Side-chain recognition of alkylmercury lyase by an antibody Fv

The target is alkylmercury lyase from Pseudonocardia, possibly a single domain of it: MRVELLVVPNCPHENVASQRLRQALDDAGHATTPVEVRTMTAEAVAGTPEFAGSPTILLDGVDPFAEHATGPGAFSCRVYRCEAGLSGAPSTEQLRQVLRR

The starting Fv, with its heavy (H:) and light (L:) chains each numbered sequentially, is: VH: EVQLVESGPALVKPTQTLTLTCSFSGFSLNTNLAMASWIRQPPGKALEWLALIIYYLGEDYITYSSSLKTRLTISKDTSKSQVVLTMTNMDPVDTATYYCARTGQSFGFFSLAFDLWGRGTLVTVSS VL: QPVLTQPPSASGTPGQRVTISCSGSSSSLDDYIISWYQQVPGTAPKLLIYGNNQRPSGVPDRFSGSKSATSASLAISGLQSEDEADYYCAAEDLGGPQQLVFGGGTKLTVL

Folding the sequences together gives this model.
Amino acid sequence: MRVELLVVPNCPHENVASQRLRQALDDAGHATTPVEVRTMTAEAVAGTPEFAGSPTILLDGVDPFAEHATGPGAFSCRVYRCEAGLSGAPSTEQLRQVLRR
Amino acid sequence: EVQLVESGPALVKPTQTLTLTCSFSGFSLNTNLAMASWIRQPPGKALEWLALIIYYLGEDYITYSSSLKTRLTISKDTSKSQVVLTMTNMDPVDTATYYCARTGQSFGFFSLAFDLWGRGTLVTVSS
Amino acid sequence: QPVLTQPPSASGTPGQRVTISCSGSSSSLDDYIISWYQQVPGTAPKLLIYGNNQRPSGVPDRFSGSKSATSASLAISGLQSEDEADYYCAAEDLGGPQQLVFGGGTKLTVL
């Protein structure tokens, strides 16, 4: 399984998303699967239609949290609907759930 | 030309309910991640965050300061381009300048940094 | 929720570099995004730093922010007389309900 974390430069949600993603992978028995962090340039955004704002998570090239919201321009913010409200990163439990599929 | 203007009474008696209105121009309250927040500042004292309302995908998400949540209600009236704060049981310690604010820039990531503020309105609570 | 502690005052002379600290009480700042605001007396606050270390358009590059696990700092280089103001840090919570907390503020005097 290929796991990617796509972020804009200096995204403040990167560390939290990475930590939660690492924890969920370990819990799912994927302790040796690396998280590949990609810092998005404007050119990379143009070539990556799966990028839905910072941070985006891809499992084998697919965003498991795909939403209908679209923003204008090359960089949109990524927002996640969590039980406690809106967040800039998915919860560890949300990540565990998508990894069980 | 985006503007926020606070309005409401300058003087409130103890125990009364305060109603403040933030009037918006230059943007819509029904655009995804459109948001407004209320912050107050007692004279000579620190800023204190009160409440937030944010629109996302057909729903409003509201949060309140945990210490004041039982006294606060935030709502919006999109037809009037307004956000309203109601604060019950006013006391002289609630004397403050009340600001509305929003995030008016795209940061490329989700954030509540307020880059647009109203001028503030002073509310005095006195018998 | 964290309590954000700032020194109540700071001072410097024109041309110097001044730092203003913002520390969390018993909680790590790793789960928070830090922003900084400038308030000239009698005016509304102005955003100086968002996303821990980023400047909005129109803020001079002599203002910079940083964050560690336990504290955040605002640095002002090339201090000018118009920098005399109150400075507030704020933290937005990533791990729970969308909440925001301000620090107690720091009055900066330019000597």

All structures and binding effects here are computed estimates that only experiment could confirm.

The first candidate, H:Ile54Val/H:Gly108Ser/L:Gly95Trp, is a predicted loss for binding. H:Val54 keeps the contact with Leu86 of the target (target residues carry no prefix). H:Ser108 settles against Val8 and Phe75, and L:Trp95 against Val16, Gln19 and Arg20, where both glycines only grazed the surface. The added contact does not explain the loss, and the starting Fv remains the best design so far.

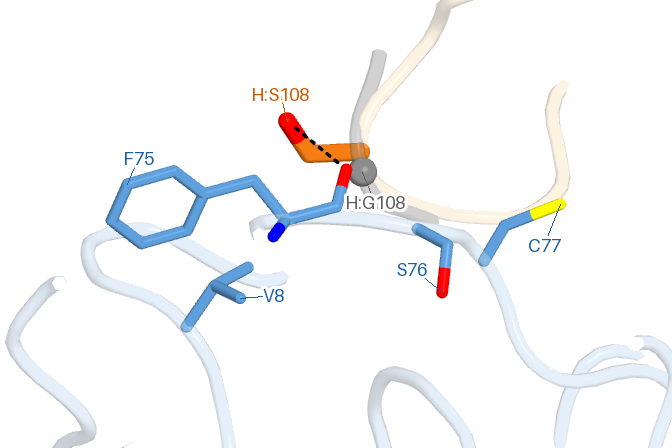
H:Gly108Ser near target Val8, Phe75, Ser76 and Cys77, with the old side chain gray, the new one orange and the target's residues blue. In every panel, a dashed line is a polar contact in that particular model; the text counts only contacts that most of the models share.

Binding is next examined for H:Leu33Tyr/L:Pro97Leu, and the computed result is parity with the best design so far. In CDR-H1, the tyrosine keeps the leucine's contact with Val79 and extends to Cys77, so there seems to be room for a ring. L:Leu97, like the proline, only brushes Ala84. Neither substitution is kept.

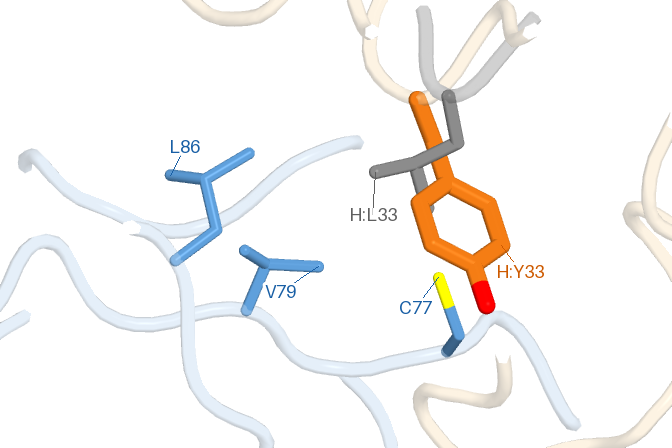
H:Leu33Tyr beside target Cys77, Val79 and Leu86.

For H:Tyr56Ile/H:Phe110Ile/L:Leu94Tyr, predicted binding is far weaker than that of the best design so far. Originally, H:Tyr56 lies against Val79, Arg81 and Leu86, and L:Leu94 against His13. H:Phe110, in CDR-H3, covers Val79, Leu86, Ser87 and Gly88 while its backbone hydrogen-bonds to His13. The variant cannot be placed reliably on the target, so its contacts are unknown and no single substitution can be blamed.

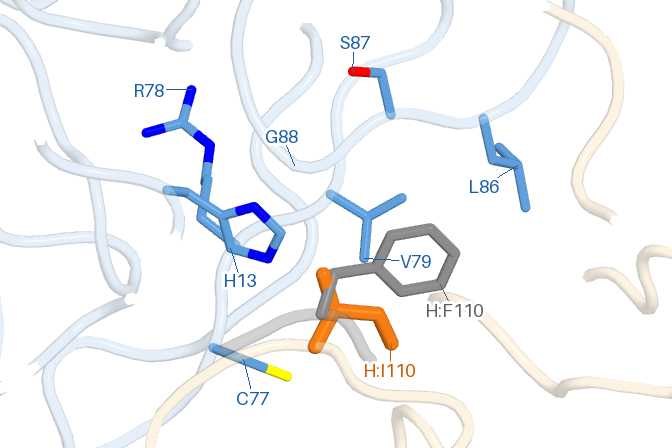
H:Phe110Ile with target His13, Val79, Leu86, Ser87 and Gly88.

H:Phe109Thr/L:Gln54Leu is a modelled loss for binding. The phenylalanine rests on Cys11 and Pro12, whereas the shorter threonine reaches only Pro12. In CDR-L2, leucine still touches Asn10 but lacks the amide that hydrogen-bonds to its backbone. H:Tyr56 and H:Leu57 also stop packing against Arg81. Both the lost ring and the lost hydrogen bond are plausible causes, and the candidate is set aside.

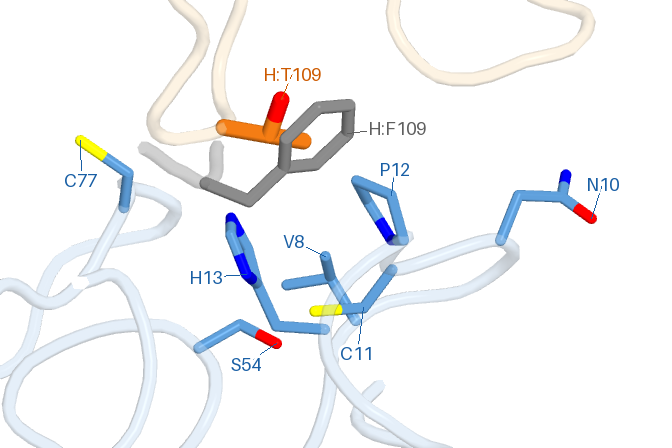
H:Phe109Thr near target Val8, Cys11, Pro12 and His13.

With H:Tyr56Asp/H:Phe109Ile/L:Leu94Thr, the predicted result is a large loss relative to the best design so far. The aspartate forms a salt bridge with Arg81 but gives up the tyrosine's packing on Val79 and Leu86. H:Ile109 holds Pro12 and loses Cys11. L:Thr94 trades packing on His13 for a backbone hydrogen bond to it and contact with Val16. The new ion pair, which must pay to shed its water, apparently cannot make up for the nonpolar contact lost.

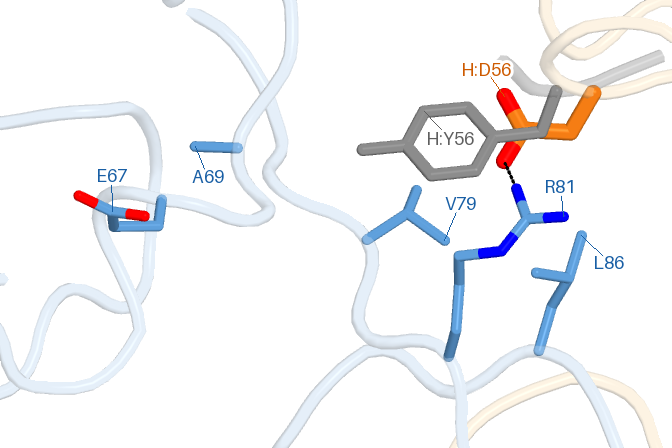
H:Tyr56Asp beside target Val79, Arg81 and Leu86.

The next candidate is H:Tyr56Val/H:Leu57Gly, and its computed binding is on par with that of the best design so far. In CDR-H2, valine retains Leu86 and replaces the tyrosine's packing on Val79 and Arg81 with a backbone hydrogen bond to Arg81. Glycine drops the leucine's packing on Arg81 but preserves its backbone bond. This loop may need main-chain bonding and modest nonpolar contact more than bulk. The pair is not carried forward.

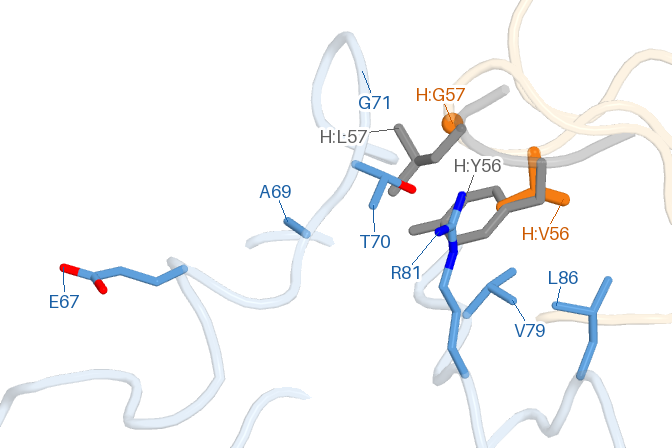
H:Tyr56Val/H:Leu57Gly with target Thr70, Val79, Arg81 and Leu86.

H:Leu57Met/L:Gly95Ile is predicted to be binding-neutral. Methionine no longer packs on Arg81, yet the backbone hydrogen bond survives again, which may be why this position accepts such different residues. L:Ile95 skims Arg20 just as the glycine does. The starting Fv stays in place.

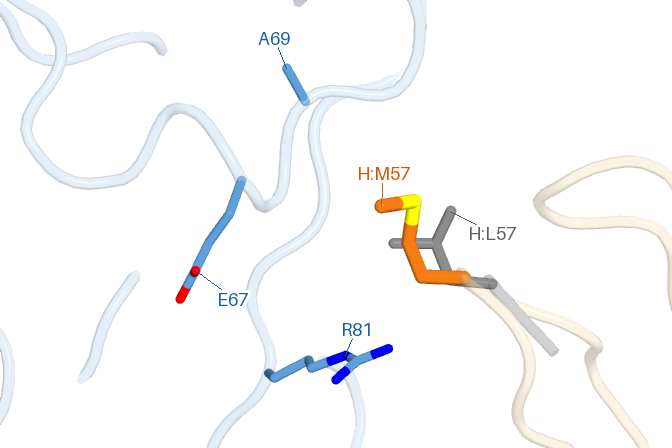
H:Leu57Met near target Glu67, Ala69 and Arg81.

When L:Ser28Asp/L:Gly96Phe is examined, the modelled result is a gain over the best design so far. Neither position touches the target consistently, before or after, so direct contacts do not explain it. Their neighbours do change: L:Ile33 picks up His13, L:Leu94 leaves His13 and forms a backbone hydrogen bond to Arg20, and L:Pro97 gains Gly85. An indirect adjustment of CDR-L1 and CDR-L3 is possible. Both substitutions are carried forward.

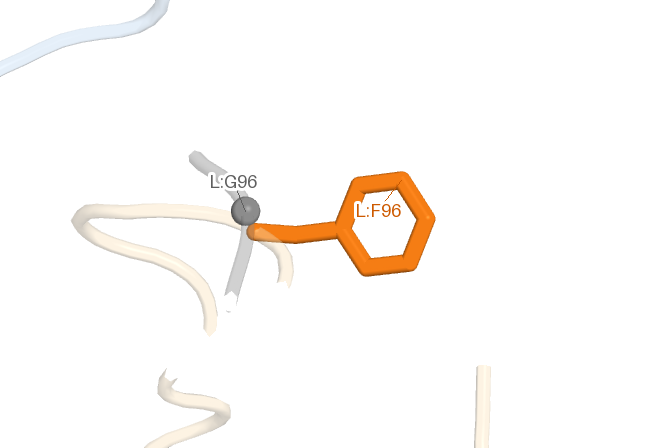
L:Gly96Phe, with no target residue close enough to be drawn.

For H:Leu33Glu/H:Phe109Ile/L:Asn53Gly, expected binding is far weaker than that of the new best design so far. Glutamate keeps only a glancing contact with Val79, a nonpolar partner poorly suited to a carboxylate. H:Ile109 leaves Cys11 and Pro12 altogether, and L:Gly53 loses the asparagine's faint touch on Asn10. The Fv shifts on the target and H:Phe110 loses its hydrogen bond to His13, suggesting that the replaced residues help hold the pose.

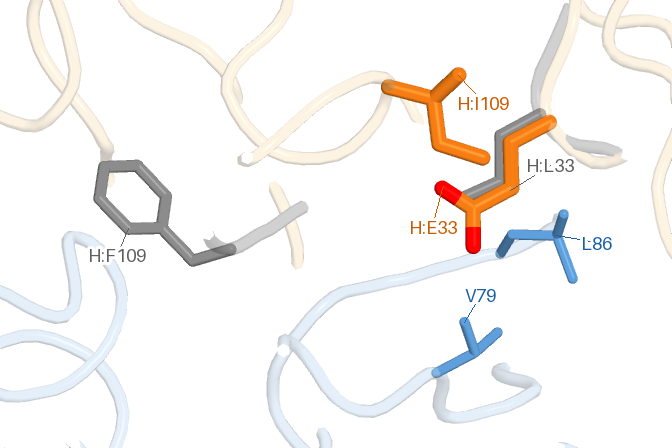
H:Phe109Ile/H:Leu33Glu near target Val79 and Leu86, with the old binder laid onto the new pose.

H:Phe110His/L:Pro97Leu is a large predicted loss for binding. Histidine keeps Cys77 and leans on Pro12 and His13, abandoning Val79, Leu86, Ser87, Gly88 and the backbone bond to His13. L:Leu97 exchanges the proline's contacts with Ala84, Gly85 and Ser87 for packing on His13 and a main-chain bond with Leu86. Since that leucine appeared earlier in a neutral candidate, the likelier cause is the polar imidazole in a site that suits a hydrocarbon ring.

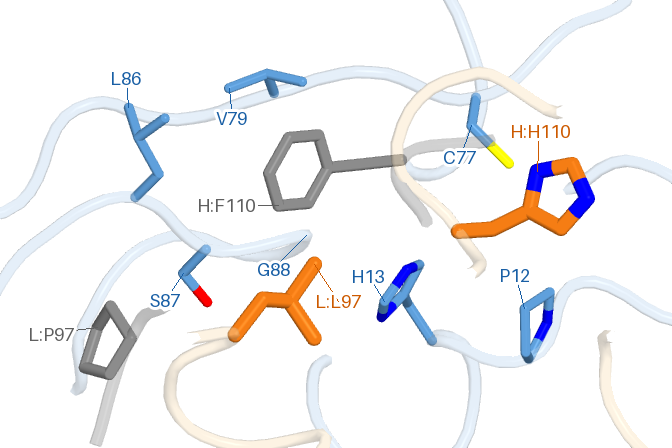
H:Phe110His/L:Pro97Leu among target Pro12, His13, Cys77, Val79 and Leu86.

In the case of H:Phe109Ala/H:Phe110Trp, the computed result is a loss relative to the best design so far. Alanine retains Pro12 but not Cys11. Tryptophan keeps the His13 hydrogen bond and the packing on Cys77, Val79 and Gly88, but lies against His13 instead of Leu86 and Ser87. The larger ring seems an imperfect fit, though its effect cannot be separated from that of the alanine.

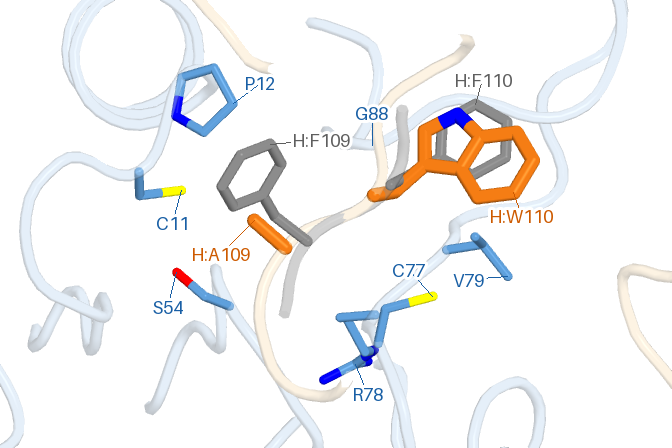
H:Phe110Trp/H:Phe109Ala with target Cys11, Pro12, Cys77, Val79 and Gly88.

Next comes H:Tyr56Gln/H:Phe110Leu/L:Ile33Leu, whose predicted binding is far weaker than that of the best design so far. Glutamine contacts Thr70 in place of Val79, Arg81 and Leu86. H:Leu110 keeps the His13 bond but packs only on Ser87, and L:Leu33 holds Pro12 while releasing His13. Both heavy-chain positions thus let go of Val79 and Leu86, which probably costs much of the hydrophobic burial.

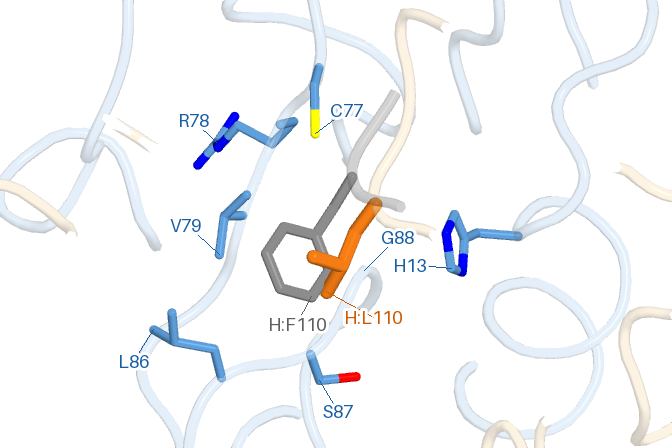
H:Phe110Leu near target His13, Val79, Leu86 and Ser87.

H:Gly108Arg/L:Leu94Gly is a modelled loss for binding. Arginine lies against Val8 and Phe75, as serine did, bringing a charge beside nonpolar groups that glycine leaves almost undisturbed. L:Gly94 gives up the leucine's contact with Val16 and its backbone bond to Arg20, bonding to Ser87 instead. CDR-L3 appears to rearrange, with L:Phe96 taking over Ala84 and Gly85 from L:Pro97. Either substitution could be responsible, and neither is kept.

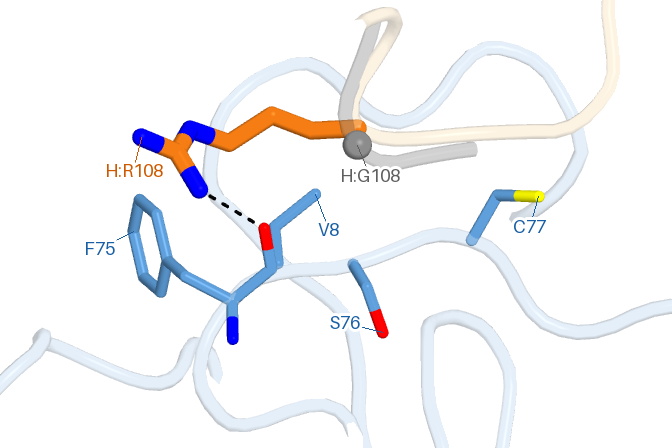
H:Gly108Arg beside target Val8, Phe75, Ser76 and Cys77.

With H:Phe107Tyr/H:Gly108Pro/L:Gln54Arg, the predicted result is a gain over the best design so far. The tyrosine comes within light contact of Ser76 and Cys77, where the phenylalanine had no steady partner. Proline skims Val8, Ser54 and Cys77 much as glycine does, adds Ser76, and may stiffen CDR-H3. L:Arg54 replaces a faint contact with Asn10 by a hydrogen bond to the backbone of Pro9, plausibly through its longer reach. The contributions cannot be separated, and all three are carried forward.

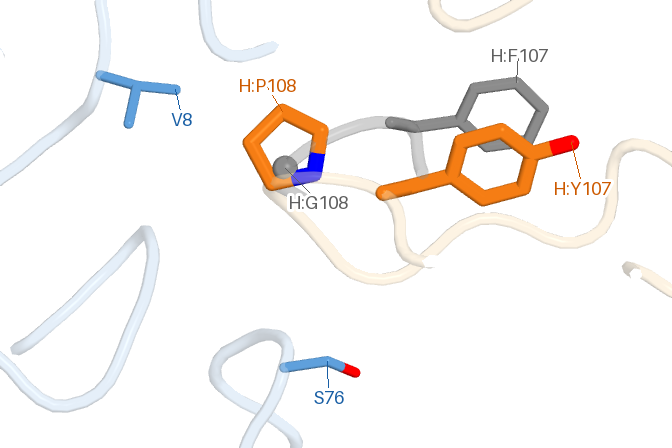
H:Gly108Pro/H:Phe107Tyr near target Val8 and Ser76.

For H:Tyr56Val/L:Pro97Asp, computed binding is stronger than that of the best design so far. The tyrosine by now packs on Arg81 and Leu86, and the compact valine reaches Val79 as well. L:Asp97 makes no steady contact, surrendering the proline's hold on Ala84, Gly85 and Ser87. In CDR-H1, H:Asn32 gains a hydrogen bond to the backbone of Thr70 and H:Leu33 gains Cys77, though H:Ile54 loses Leu86. The smaller side chain may let the heavy chain settle differently, but the same valine appeared in a neutral candidate, so any benefit may depend on its surroundings. Both substitutions are kept.

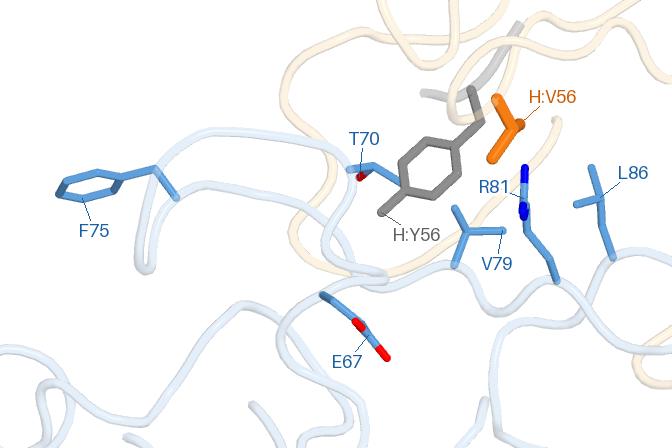
H:Tyr56Val with target Thr70, Val79, Arg81 and Leu86.

This candidate is the best overall, with a confidently modelled interface and far better predicted binding than the starting Fv. It carries H:Tyr56Val/H:Phe107Tyr/H:Gly108Pro and L:Ser28Asp/L:Gln54Arg/L:Gly96Phe/L:Pro97Asp. L:Phe96, which had no steady contact when introduced, now lies against Arg20, Cys82, Ala84, Gly85, Ser87 and Ser91.

Its sequence is: VH: EVQLVESGPALVKPTQTLTLTCSFSGFSLNTNLAMASWIRQPPGKALEWLALIIYVLGEDYITYSSSLKTRLTISKDTSKSQVVLTMTNMDPVDTATYYCARTGQSYPFFSLAFDLWGRGTLVTVSS VL: QPVLTQPPSASGTPGQRVTISCSGSSSDLDDYIISWYQQVPGTAPKLLIYGNNRRPSGVPDRFSGSKSATSASLAISGLQSEDEADYYCAAEDLGFDQQLVFGGGTKLTVL

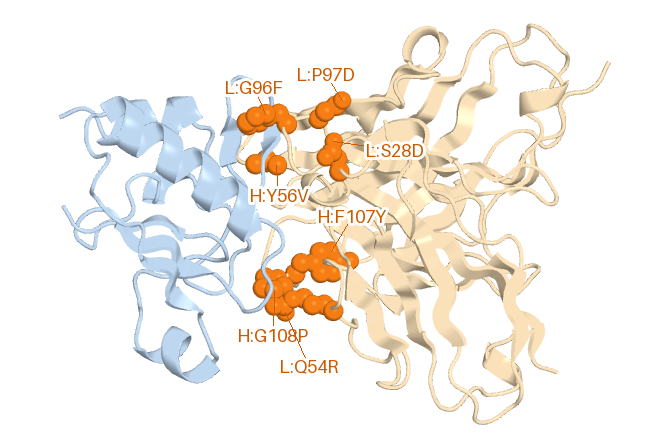
The whole final complex, with the target pale blue, the binder pale orange and the side chains that differ from the start as orange spheres.

The predictions favor a binder built around two phenylalanines in CDR-H3: H:Phe109 on Cys11 and Pro12, and H:Phe110 on Val79 and Leu86 through Gly88, with its backbone bonded to His13. Every candidate replacing either fares worse, although always alongside other substitutions. Around them, the models prefer leucine or tyrosine at H:33, valine or tyrosine at H:56, and leucine at L:94 near His13 and Val16. Proline or glycine suits H:108, and phenylalanine fits L:96.

The favored polar contacts mostly involve backbone atoms: H:Asn32 to Thr70, H:Leu57 to Arg81, L:Arg54 to Pro9 and L:Gln98 to Leu86. The side chain at H:57 appears fairly free to vary. The predictions argue against shrinking the CDR-H3 rings, against serine or arginine reaching toward Phe75 from H:108, and against polar or charged replacements facing Val79 and Leu86, even one that offers a salt bridge to Arg81.